The surface that this binder covers is a shallow, largely helical patch on the target, where a tryptophan and neighbouring leucines offer a broad nonpolar face. Beside them lie small alanine and glycine residues, an isoleucine and two lysines, and loops at the margin add a proline, a serine and a phenylalanine. The target is the group II intron maturase-specific domain-containing protein from Erysipelotrichales, and the sequence used here may be only one domain of it. The binder is a nanobody, a single antibody domain that reaches its target mainly through three loops, CDR1, CDR2 and CDR3. Everything told here about structure and binding was computed; none of it was measured, and whether any of these designs really binds is unknown. Residues are numbered sequentially along each chain as shown.

Target sequence: MTKTKVCRPNGLKYLGYSFFQRNGWKPKPHIKSVEKLKAKLHELTIRSKSISMESRIAKINSVIRGWVNYFRICEMKTVLRTIDKWLRVRIRMCIWKQWKTIQKRRRALMKLGAPRWLAEGLSNSRKGCMAIAKGGLGSFISEKILKLKGLLSLTDHYQEVHSY

Starting binder sequence: QVQLQESGGGLVQAGGSLRLSCTASGRTFSIYYMGWFRQAPGKEREFVATVLLDYDITDYADSVKGRFTISRDNAKNTVYLQMNSLKPEDTAVYYCAADTDGYGYNRDNYDYWGQGTQVTVSS

Computed backbone of the complex, before any changes:
């Protein structure tokens, strides 16, 4: 049985949780728990990792389900929204790297709805993978496309299990 | 919020040249595409040219390809339309437009517009 501390609960770490005061004490994930999640998701989105996109997404979804389910009682929408946006950029980088060649990138962008002049321009760009993923790819490798590829959103899953 | 101000319009003889400028102000870091449109009296506004700013990737209406060139100066948040070999059919009010949501490759997806500058090409 865990010993109860007699102290103010804000900042108190307990089983990966911390607490803050807003109309009473409310749980949130401890900052180290959030850092651990991001580190794990970062490792799964390293572009040099030689795994299929399908396998990568399955592993990411497993991590998301486990972490969000554990912390489902927390008020954490803003931090999850931020991680969702960051993760989408990371996945776009991986997809861009997997396409490898200018010709594959052009064909893939056109299949996703890009006009030829734009697909040619983006695929021939000398800008780095991060820059392309932040600026040029979001209109084509959209949030909807990533969802169709099976990527689970942290915020969507949280809304499902938090209101459960 | 983005504000656009055109300049450089005027009267020119057929075969001549003119250079339009459009300067963006406000939240300029949010702009993906800047483009030029034009509207002749009694006609609908039509697309002329666009550029995806960070990549300098351009597109043109067929009617102006080879004669018009869109370019930009990042230091001044300015795009230009160099118009060569002008024809009386190019007479119109020219509008600068900006896209801030990333869909400016679709000619109908421009959210911010300048006031317009008149270009008149005499025979």
């Amino acid at each position: 049985m865990t010993k109860t501390k007699v102290c103010r609960p804000n900042g108190l770490k307990y089983l990966g949780y911390s607490f803050f005061q807003r109309n009473g004490w409310k749980p949130k994930p401890h900052i180290k728990s959030v850092e651990k999640l991001k580190a794990k998701l970062h490792e799964l989105t390293i572009r040099s990792k030689s795994i299929s996109m399908e396998s990568r997404i399955a592993k990411i979804n497993s991590v998301i389900r486990g972490w969000v389910n554990y912390f489902r009682i927390c008020e954490m929408k803003t931090v999850l929204r931020t991680i969702d946006k960051w993760l989408r950029v990371r996945i776009r980088m991986c997809i861009w790297k997997q396409w490898k060649t200018i010709q594959k990138r052009r064909r893939a962008l056109m299949k996703l709805g890009a006009p030829r002049w734009l697909a040619e321009g983006l695929s021939n760009s000398r800008k780095g993978c991060m820059a392309i993923a932040k600026g040029g790819l979001g209109s084509f490798i959209s949030e909807k496309i990533l969802k169709l590829k099976g990527l689970l959103s942290l915020t969507d899953h949280y809304q499902e299990v938090h209101s459960y | 919020q983005v504000q656009l101000q055109e300049s450089g319009g005027g009267l020119v003889q057929a075969g001549g040249s003119l250079r339009l400028s459009c300067t963006a102000s406000g939240r300029t870091f949010s702009i993906y595409y800047m483009g030029w449109f034009r509207q002749a009296p009694g006609k609908e506004r039509e697309f002329v040219a666009t550029v995806l700013l960070d990549y300098d990737i351009t597109d043109y209406a067929d009617s102006v390809k080879g004669r018009f060139t869109i370019s930009r100066d990042n230091a001044k948040n300015t795009v230009y339309l160099q118009m060569n070999s002008l024809k009386p059919e190019d007479t119109a009010v020219y509008y600068c437009a900006a896209d801030t949501d990333g869909y400016g490759y679709n000619r109908d997806n421009y959210d911010y517009w300048g006031q317009g500058t008149q270009v008149t090409v005499s025979s």

In the starting model, CDR2 supplied most of the contacts. Binder Ile57 sat against target Trp117, Leu118, Gly121 and Leu122, while binder Tyr55 covered Leu122, Lys127 and Ile132 and its side chain hydrogen-bonded to the backbone of Ala131. Binder Asp59 met Trp117, and the backbone of binder Asp54 hydrogen-bonded to Lys127. From CDR3, binder Tyr105 lay over Pro115, Trp117, Leu118 and Phe140, and the backbone of binder Gly102 hydrogen-bonded to Ser139. Each step below was made on the running best, which at the outset was this starting design.

The first step was Asp111→Gln, in CDR3. With this mutation, the predicted hold of the binder on the target tightened plainly, and Gln111 was carried forward. Neither the old aspartate nor the new glutamine kept any steady contact with the target. The exchange removed a negative charge and left a neutral, polar side chain, but the contacts do not show why that should have helped. Any benefit must have been indirect, and its route remains open.

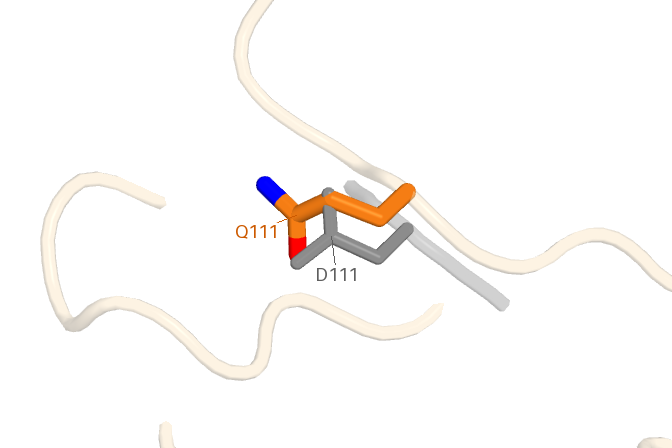
Asp111→Gln in CDR3, with the old side chain gray and the new one orange; no target residue, which would be blue, is close enough to be drawn. The close-ups each come from a single predicted structure, whose polar contacts are dashed; the text follows the consensus of the predictions, so the two can differ.

The second step was Ile57→Arg, in CDR2. With the mutation, the binder was predicted to hold the target far less firmly, and the running best kept Ile57. The isoleucine had been in contact with target Trp117, Leu118, Gly121 and Leu122, a mostly nonpolar setting. With arginine there, the model no longer settled on a reliable placement of the binder, so no new contacts can be read. A likely reason is that a long, charged side chain is poorly suited to a place where a nonpolar one had been buried.

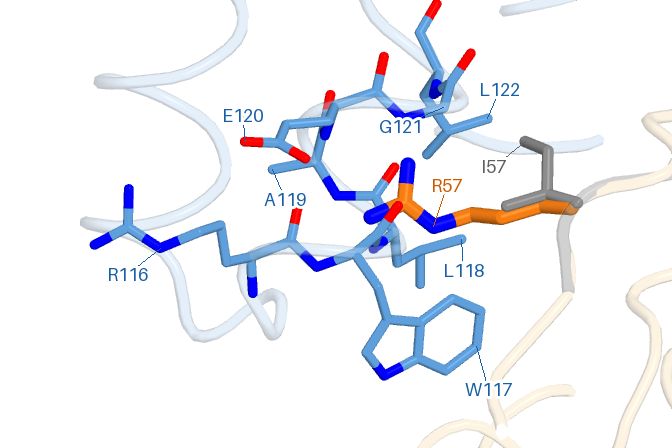
Ile57→Arg, laid onto the earlier design's pose, with target residues including Trp117, Leu118, Gly121 and Leu122.

The third step was Asp59→Ile, also in CDR2. The mutation seemed to diminish the predicted affinity greatly, and Asp59 stayed. The aspartate had both hydrogen-bonded to target Trp117 and rested against it. Isoleucine cannot make a side-chain hydrogen bond, but it could in principle still have offered a nonpolar surface to the tryptophan. No dependable arrangement emerged from the model, so the contacts alone do not settle which property of isoleucine was at fault.

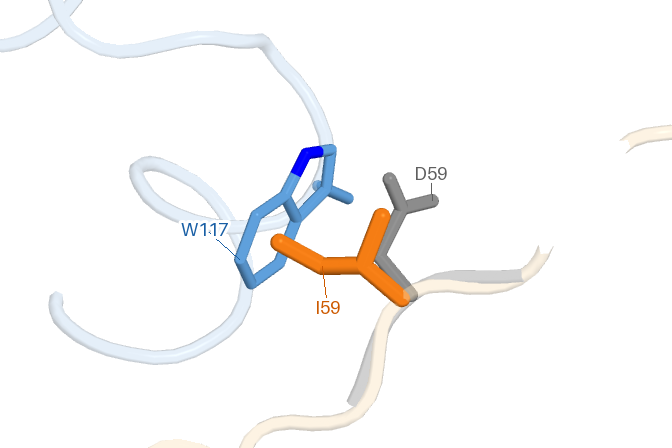
Asp59→Ile, laid onto the earlier design's pose, with target Trp117.

The fourth step was Tyr105→Leu, in CDR3. With this mutation, the hold of the binder on the target was predicted to loosen severely, and Tyr105 was retained. The tyrosine had spread over target Pro115, Trp117, Leu118 and Phe140. Leucine is nonpolar as well, but it is smaller and has no aromatic ring. The loss of that ring's broad surface probably mattered, although the variant gave no trustworthy pose in which to see what replaced it.

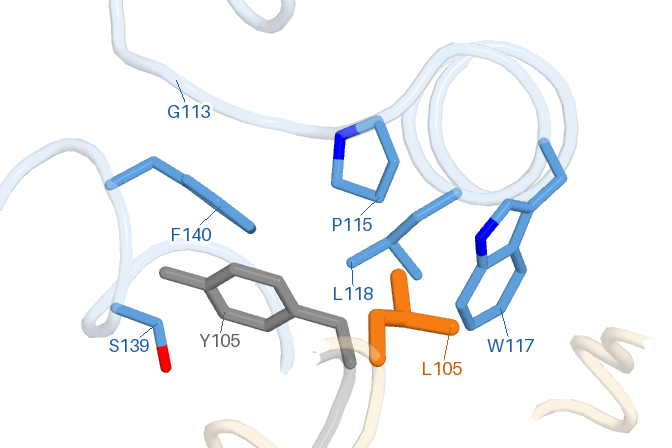
Tyr105→Leu, laid onto the earlier design's pose, with target residues including Pro115, Trp117, Leu118 and Phe140.

The fifth step was Thr50→Trp, in CDR2. With the mutation, the binder was expected to hold the target much less firmly, and Thr50 remained. The threonine was a small residue already in contact with target Trp117. Tryptophan might have offered more aromatic surface to that same residue, yet the model could not place the complex with confidence. The simplest inference is one of size: the space that accommodated threonine may not have accommodated so large a side chain.

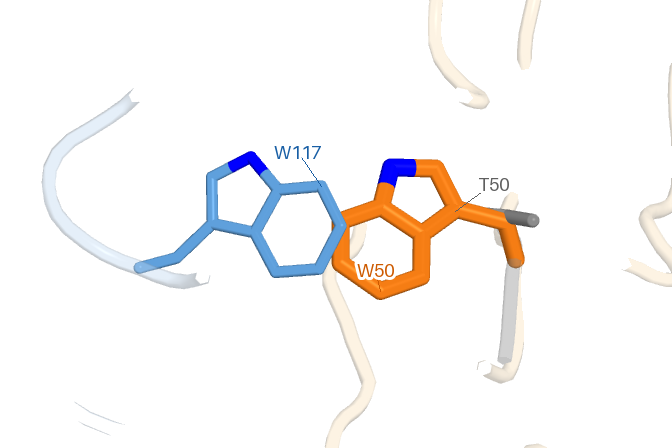
Thr50→Trp, laid onto the earlier design's pose, with target Trp117.

The sixth step was Thr58→Asp, in CDR2. The mutation seemed to leave the predicted affinity intact, and the running best was not changed. Thr58 had only grazed target Trp117, and Asp58 did the same. A side chain with so little contact probably has little influence here, even when it gains a negative charge.

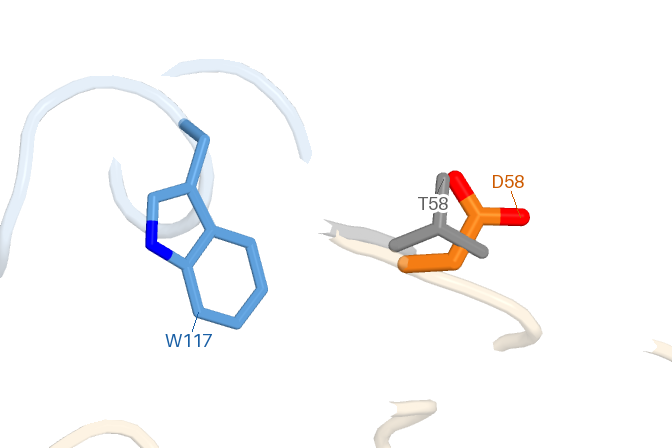
Thr58→Asp in CDR2, with target Trp117.

The seventh step was Asp59→Tyr, a second mutation at position 59. With it, the predicted hold of the binder on the target tightened plainly, and Tyr59 joined Gln111 in the running best. The hydrogen bond from Asp59 to target Trp117 was lost, but the contact with the face of that residue remained. Tyrosine brings an aromatic ring to an aromatic partner, which may have more than repaid the lost bond. The result also means that losing this hydrogen bond cannot, by itself, account for the failure of isoleucine at the same position.

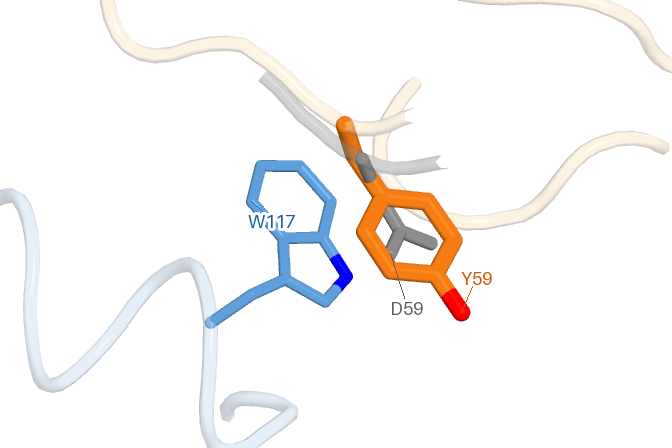
Asp59→Tyr in CDR2, with target Trp117.

The eighth step was Asp54→Ser, in CDR2. With the mutation, the binder was predicted to hold the target far less firmly, and Asp54 was kept. The recorded contact here was a hydrogen bond from the backbone of Asp54 to target Lys127, which a serine backbone could in principle also make. The contacts therefore do not explain so large a loss. Removing a negative charge near a positively charged lysine may have contributed, but no side-chain contact between the two was seen.

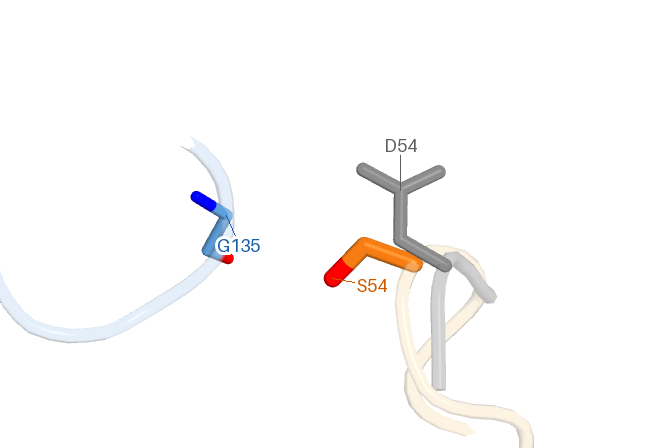
Asp54→Ser, laid onto the earlier design's pose, with target Gly135.

The ninth step was Tyr33→Leu, in CDR1. The mutation seemed to diminish the computed affinity sharply, and Tyr33 stayed in place. The tyrosine had made only slight contact with target Trp117 and Leu118, and with leucine the model lost any confident placement. Leucine lacks both the ring and the hydroxyl group of tyrosine, and either could matter. Contacts so light do not explain an effect of this size.

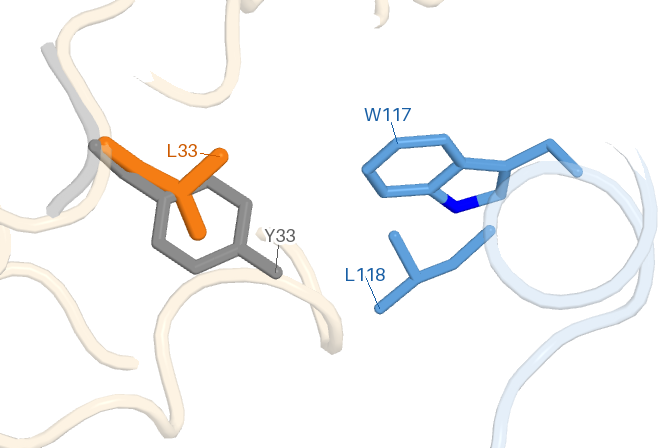
Tyr33→Leu in CDR1, with target Trp117 and Leu118.

The tenth step was Tyr33→Ile, at the same position. With this mutation, the hold of the binder on the target was again predicted to loosen greatly, and Tyr33 was again retained. Isoleucine, like leucine, is nonpolar and has neither ring nor hydroxyl, and it too left the complex without a reliable pose. The pair suggests that an aliphatic side chain is a poor substitute here, without showing which feature of tyrosine is needed.

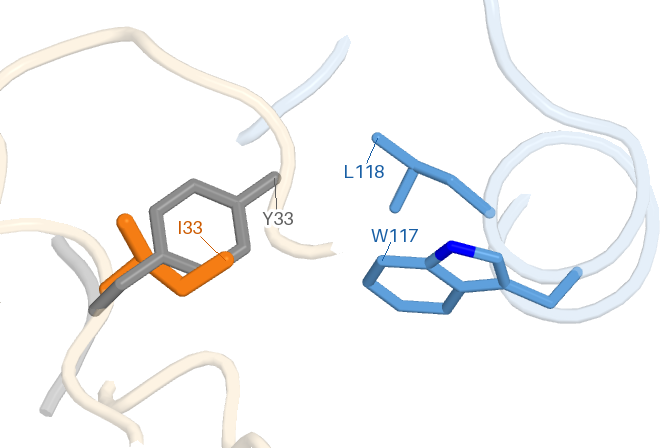
Tyr33→Ile in CDR1, with target Trp117 and Leu118.

The eleventh step was Tyr55→Leu, in CDR2. With the mutation, the binder was predicted to hold the target far more firmly, and Leu55 was carried forward with Gln111 and Tyr59. In the running best, Tyr55 had touched target Leu122, Lys127, Ala131, Ile132 and Gly135, and its side chain had hydrogen-bonded to the backbone of Ala131 and Ile132. Leu55 kept only Lys127, Ala131 and Ile132, and the backbone hydrogen bond from neighbouring Asp54 to Lys127 disappeared as well. The gain thus came with fewer listed contacts. Leucine's smaller, wholly nonpolar side chain may suit Ala131 and Ile132 better, but this is an inference that the contact list does not prove.

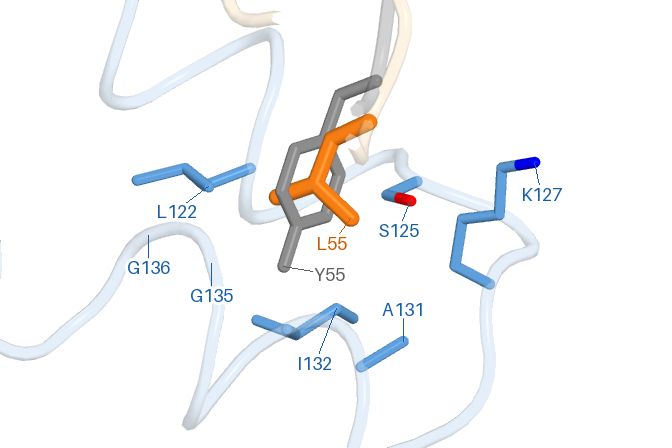
Tyr55→Leu in CDR2, with target residues including Leu122, Lys127, Ala131, Ile132 and Gly135.

The twelfth step was Tyr105→Phe, in CDR3. The mutation seemed to leave the predicted affinity intact, and the running best kept Tyr105. Phenylalanine held the same four target residues, Pro115, Trp117, Leu118 and Phe140, while binder Leu55 gained contact with Gly135. The two side chains differ only by a hydroxyl group, which seems dispensable here. Set beside the poor result with leucine, this points to the aromatic ring as the useful part.

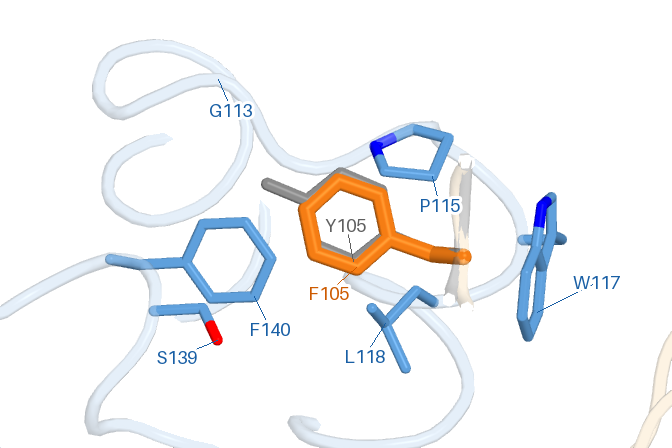
Tyr105→Phe in CDR3, with target residues including Pro115, Trp117, Leu118 and Phe140.

The thirteenth step was Tyr59→Met, in CDR2. With this mutation, the predicted hold of the binder on the target was essentially unchanged, and Tyr59 remained. Methionine still lay against target Trp117. An aromatic ring is therefore not strictly required at this position. Methionine's long, flexible, nonpolar side chain may cover the tryptophan about as well, where the shorter, branched isoleucine had not served.

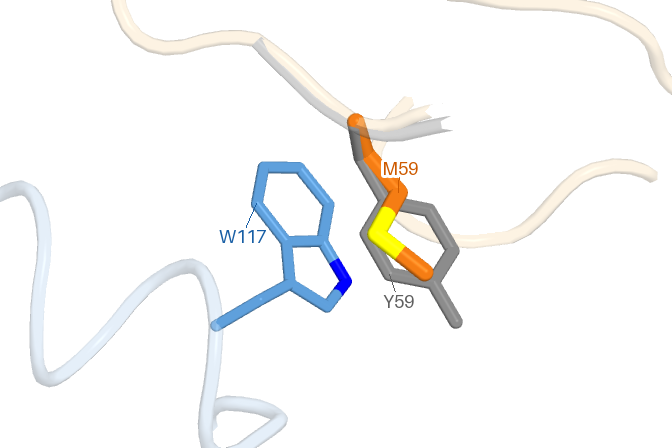
Tyr59→Met in CDR2, with target Trp117.

The fourteenth step was Ile57→Arg, tried now beside Leu55 and Tyr59. With the mutation, the binder was once more expected to hold the target far less firmly, and Ile57 was kept. The isoleucine still met Trp117, Leu118, Gly121 and Leu122 of the target, and arginine again left no dependable pose. The improvements made elsewhere had not made this nonpolar site tolerant of a positive charge.

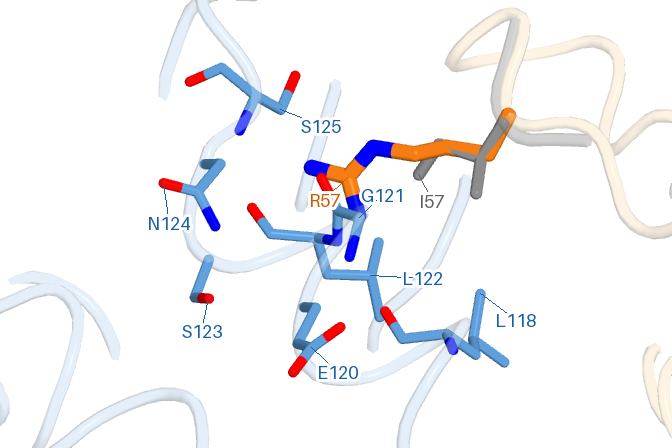
Ile57→Arg, laid onto the earlier design's pose, with target residues including Leu118, Glu120, Gly121 and Leu122.

The fifteenth step was Tyr32→Gln, in CDR1. The mutation seemed to leave the modelled affinity intact, and Tyr32 was retained. The tyrosine had brushed target Lys134 and Gly135, and the glutamine made no steady contact at all. Elsewhere, binder Thr50 now rested against Trp117. Since so little was lost at position 32, a small effect is unsurprising.

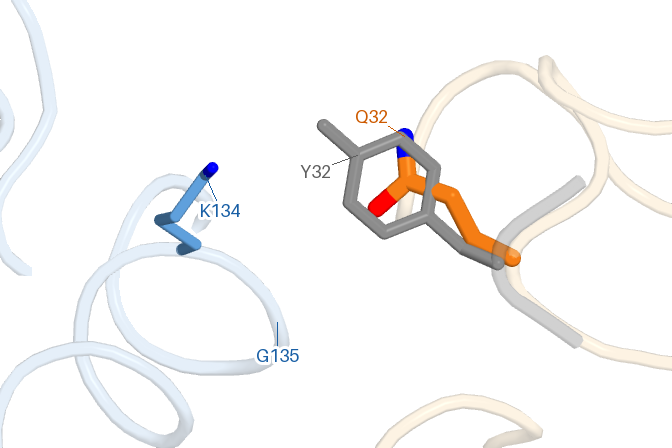
Tyr32→Gln in CDR1, with target Lys134 and Gly135.

The sixteenth step was Tyr103→Trp, in CDR3. With this mutation, the hold of the binder on the target was predicted to loosen plainly, and Tyr103 stayed. The tyrosine had lain against target Ser139, whereas the tryptophan made only marginal contact with it. Both are aromatic, so the larger size of tryptophan is a plausible cause.

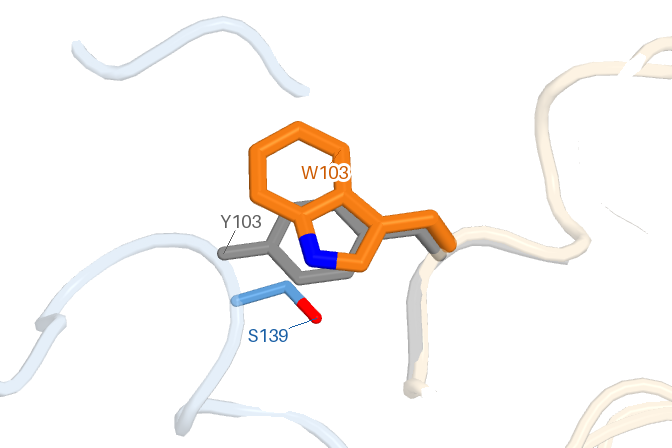
Tyr103→Trp in CDR3, with target Ser139.

The seventeenth step was Gly102→Asn, in CDR3. With the mutation, the binder was predicted to hold the target just as firmly, and the running best kept Gly102. The backbone hydrogen bond to target Ser139 survived the exchange. Because that bond comes from the backbone, it need not depend on the side chain, and asparagine's added polar group brought no evident advantage.

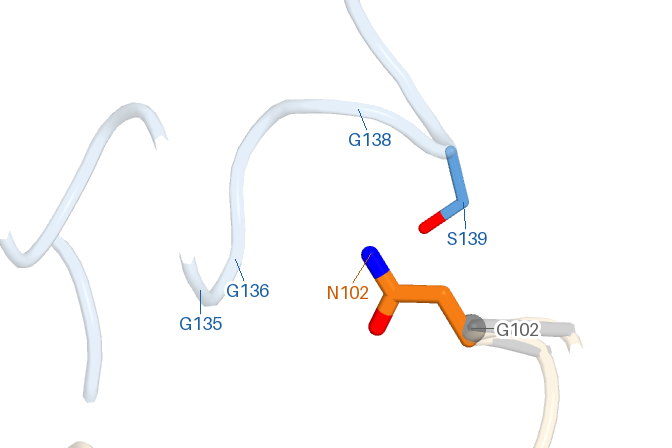
Gly102→Asn in CDR3, with target residues including Ser139 and Gly136.

The overall best was therefore the design carrying Asp111→Gln/Asp59→Tyr/Tyr55→Leu, predicted to bind far more strongly than the starting binder, with a confidently modelled interface.

Best binder sequence: QVQLQESGGGLVQAGGSLRLSCTASGRTFSIYYMGWFRQAPGKEREFVATVLLDLDITYYADSVKGRFTISRDNAKNTVYLQMNSLKPEDTAVYYCAADTDGYGYNRDNYQYWGQGTQVTVSS

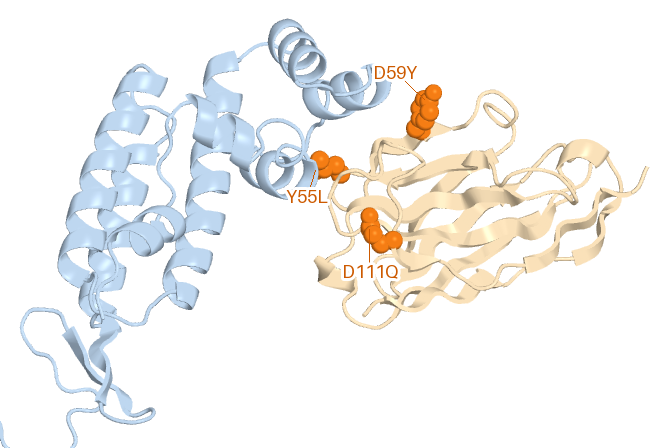
The whole final complex, with the target pale blue, the binder pale orange and the side chains that differ from the start shown as orange spheres.

What this target wants from a binder, so far as the predictions favor anything, is a well-fitted nonpolar and aromatic surface centred on target Trp117. Position 57 carries much of it and favors isoleucine; arginine failed there in both settings tried. Position 105 needs an aromatic ring, with tyrosine and phenylalanine nearly equal and leucine poor. Position 59 favors tyrosine or methionine against Trp117, with aspartate weaker and isoleucine much worse, so nonpolar character alone is not enough. At position 55, leucine is favored over tyrosine beside Ala131 and Ile132, even at the cost of hydrogen bonds.

Size deserves equal care. Tryptophan was unfavorable at positions 50 and 103, where threonine and tyrosine are the better choices among those tried. Tyr33 should be kept in preference to leucine or isoleucine, and Asp54 in preference to serine, though the contacts explain neither preference well, and Asp54 was tested only before Leu55 was in place. At position 102 the backbone bond to Ser139 is what appears worth preserving, and glycine and asparagine both allow it. Positions 32 and 58 tolerated the single changes tried and offer room for adjustment. Glutamine at position 111 is favored over aspartate for reasons that remain unseen, a reminder that a residue can matter to a prediction without touching the target.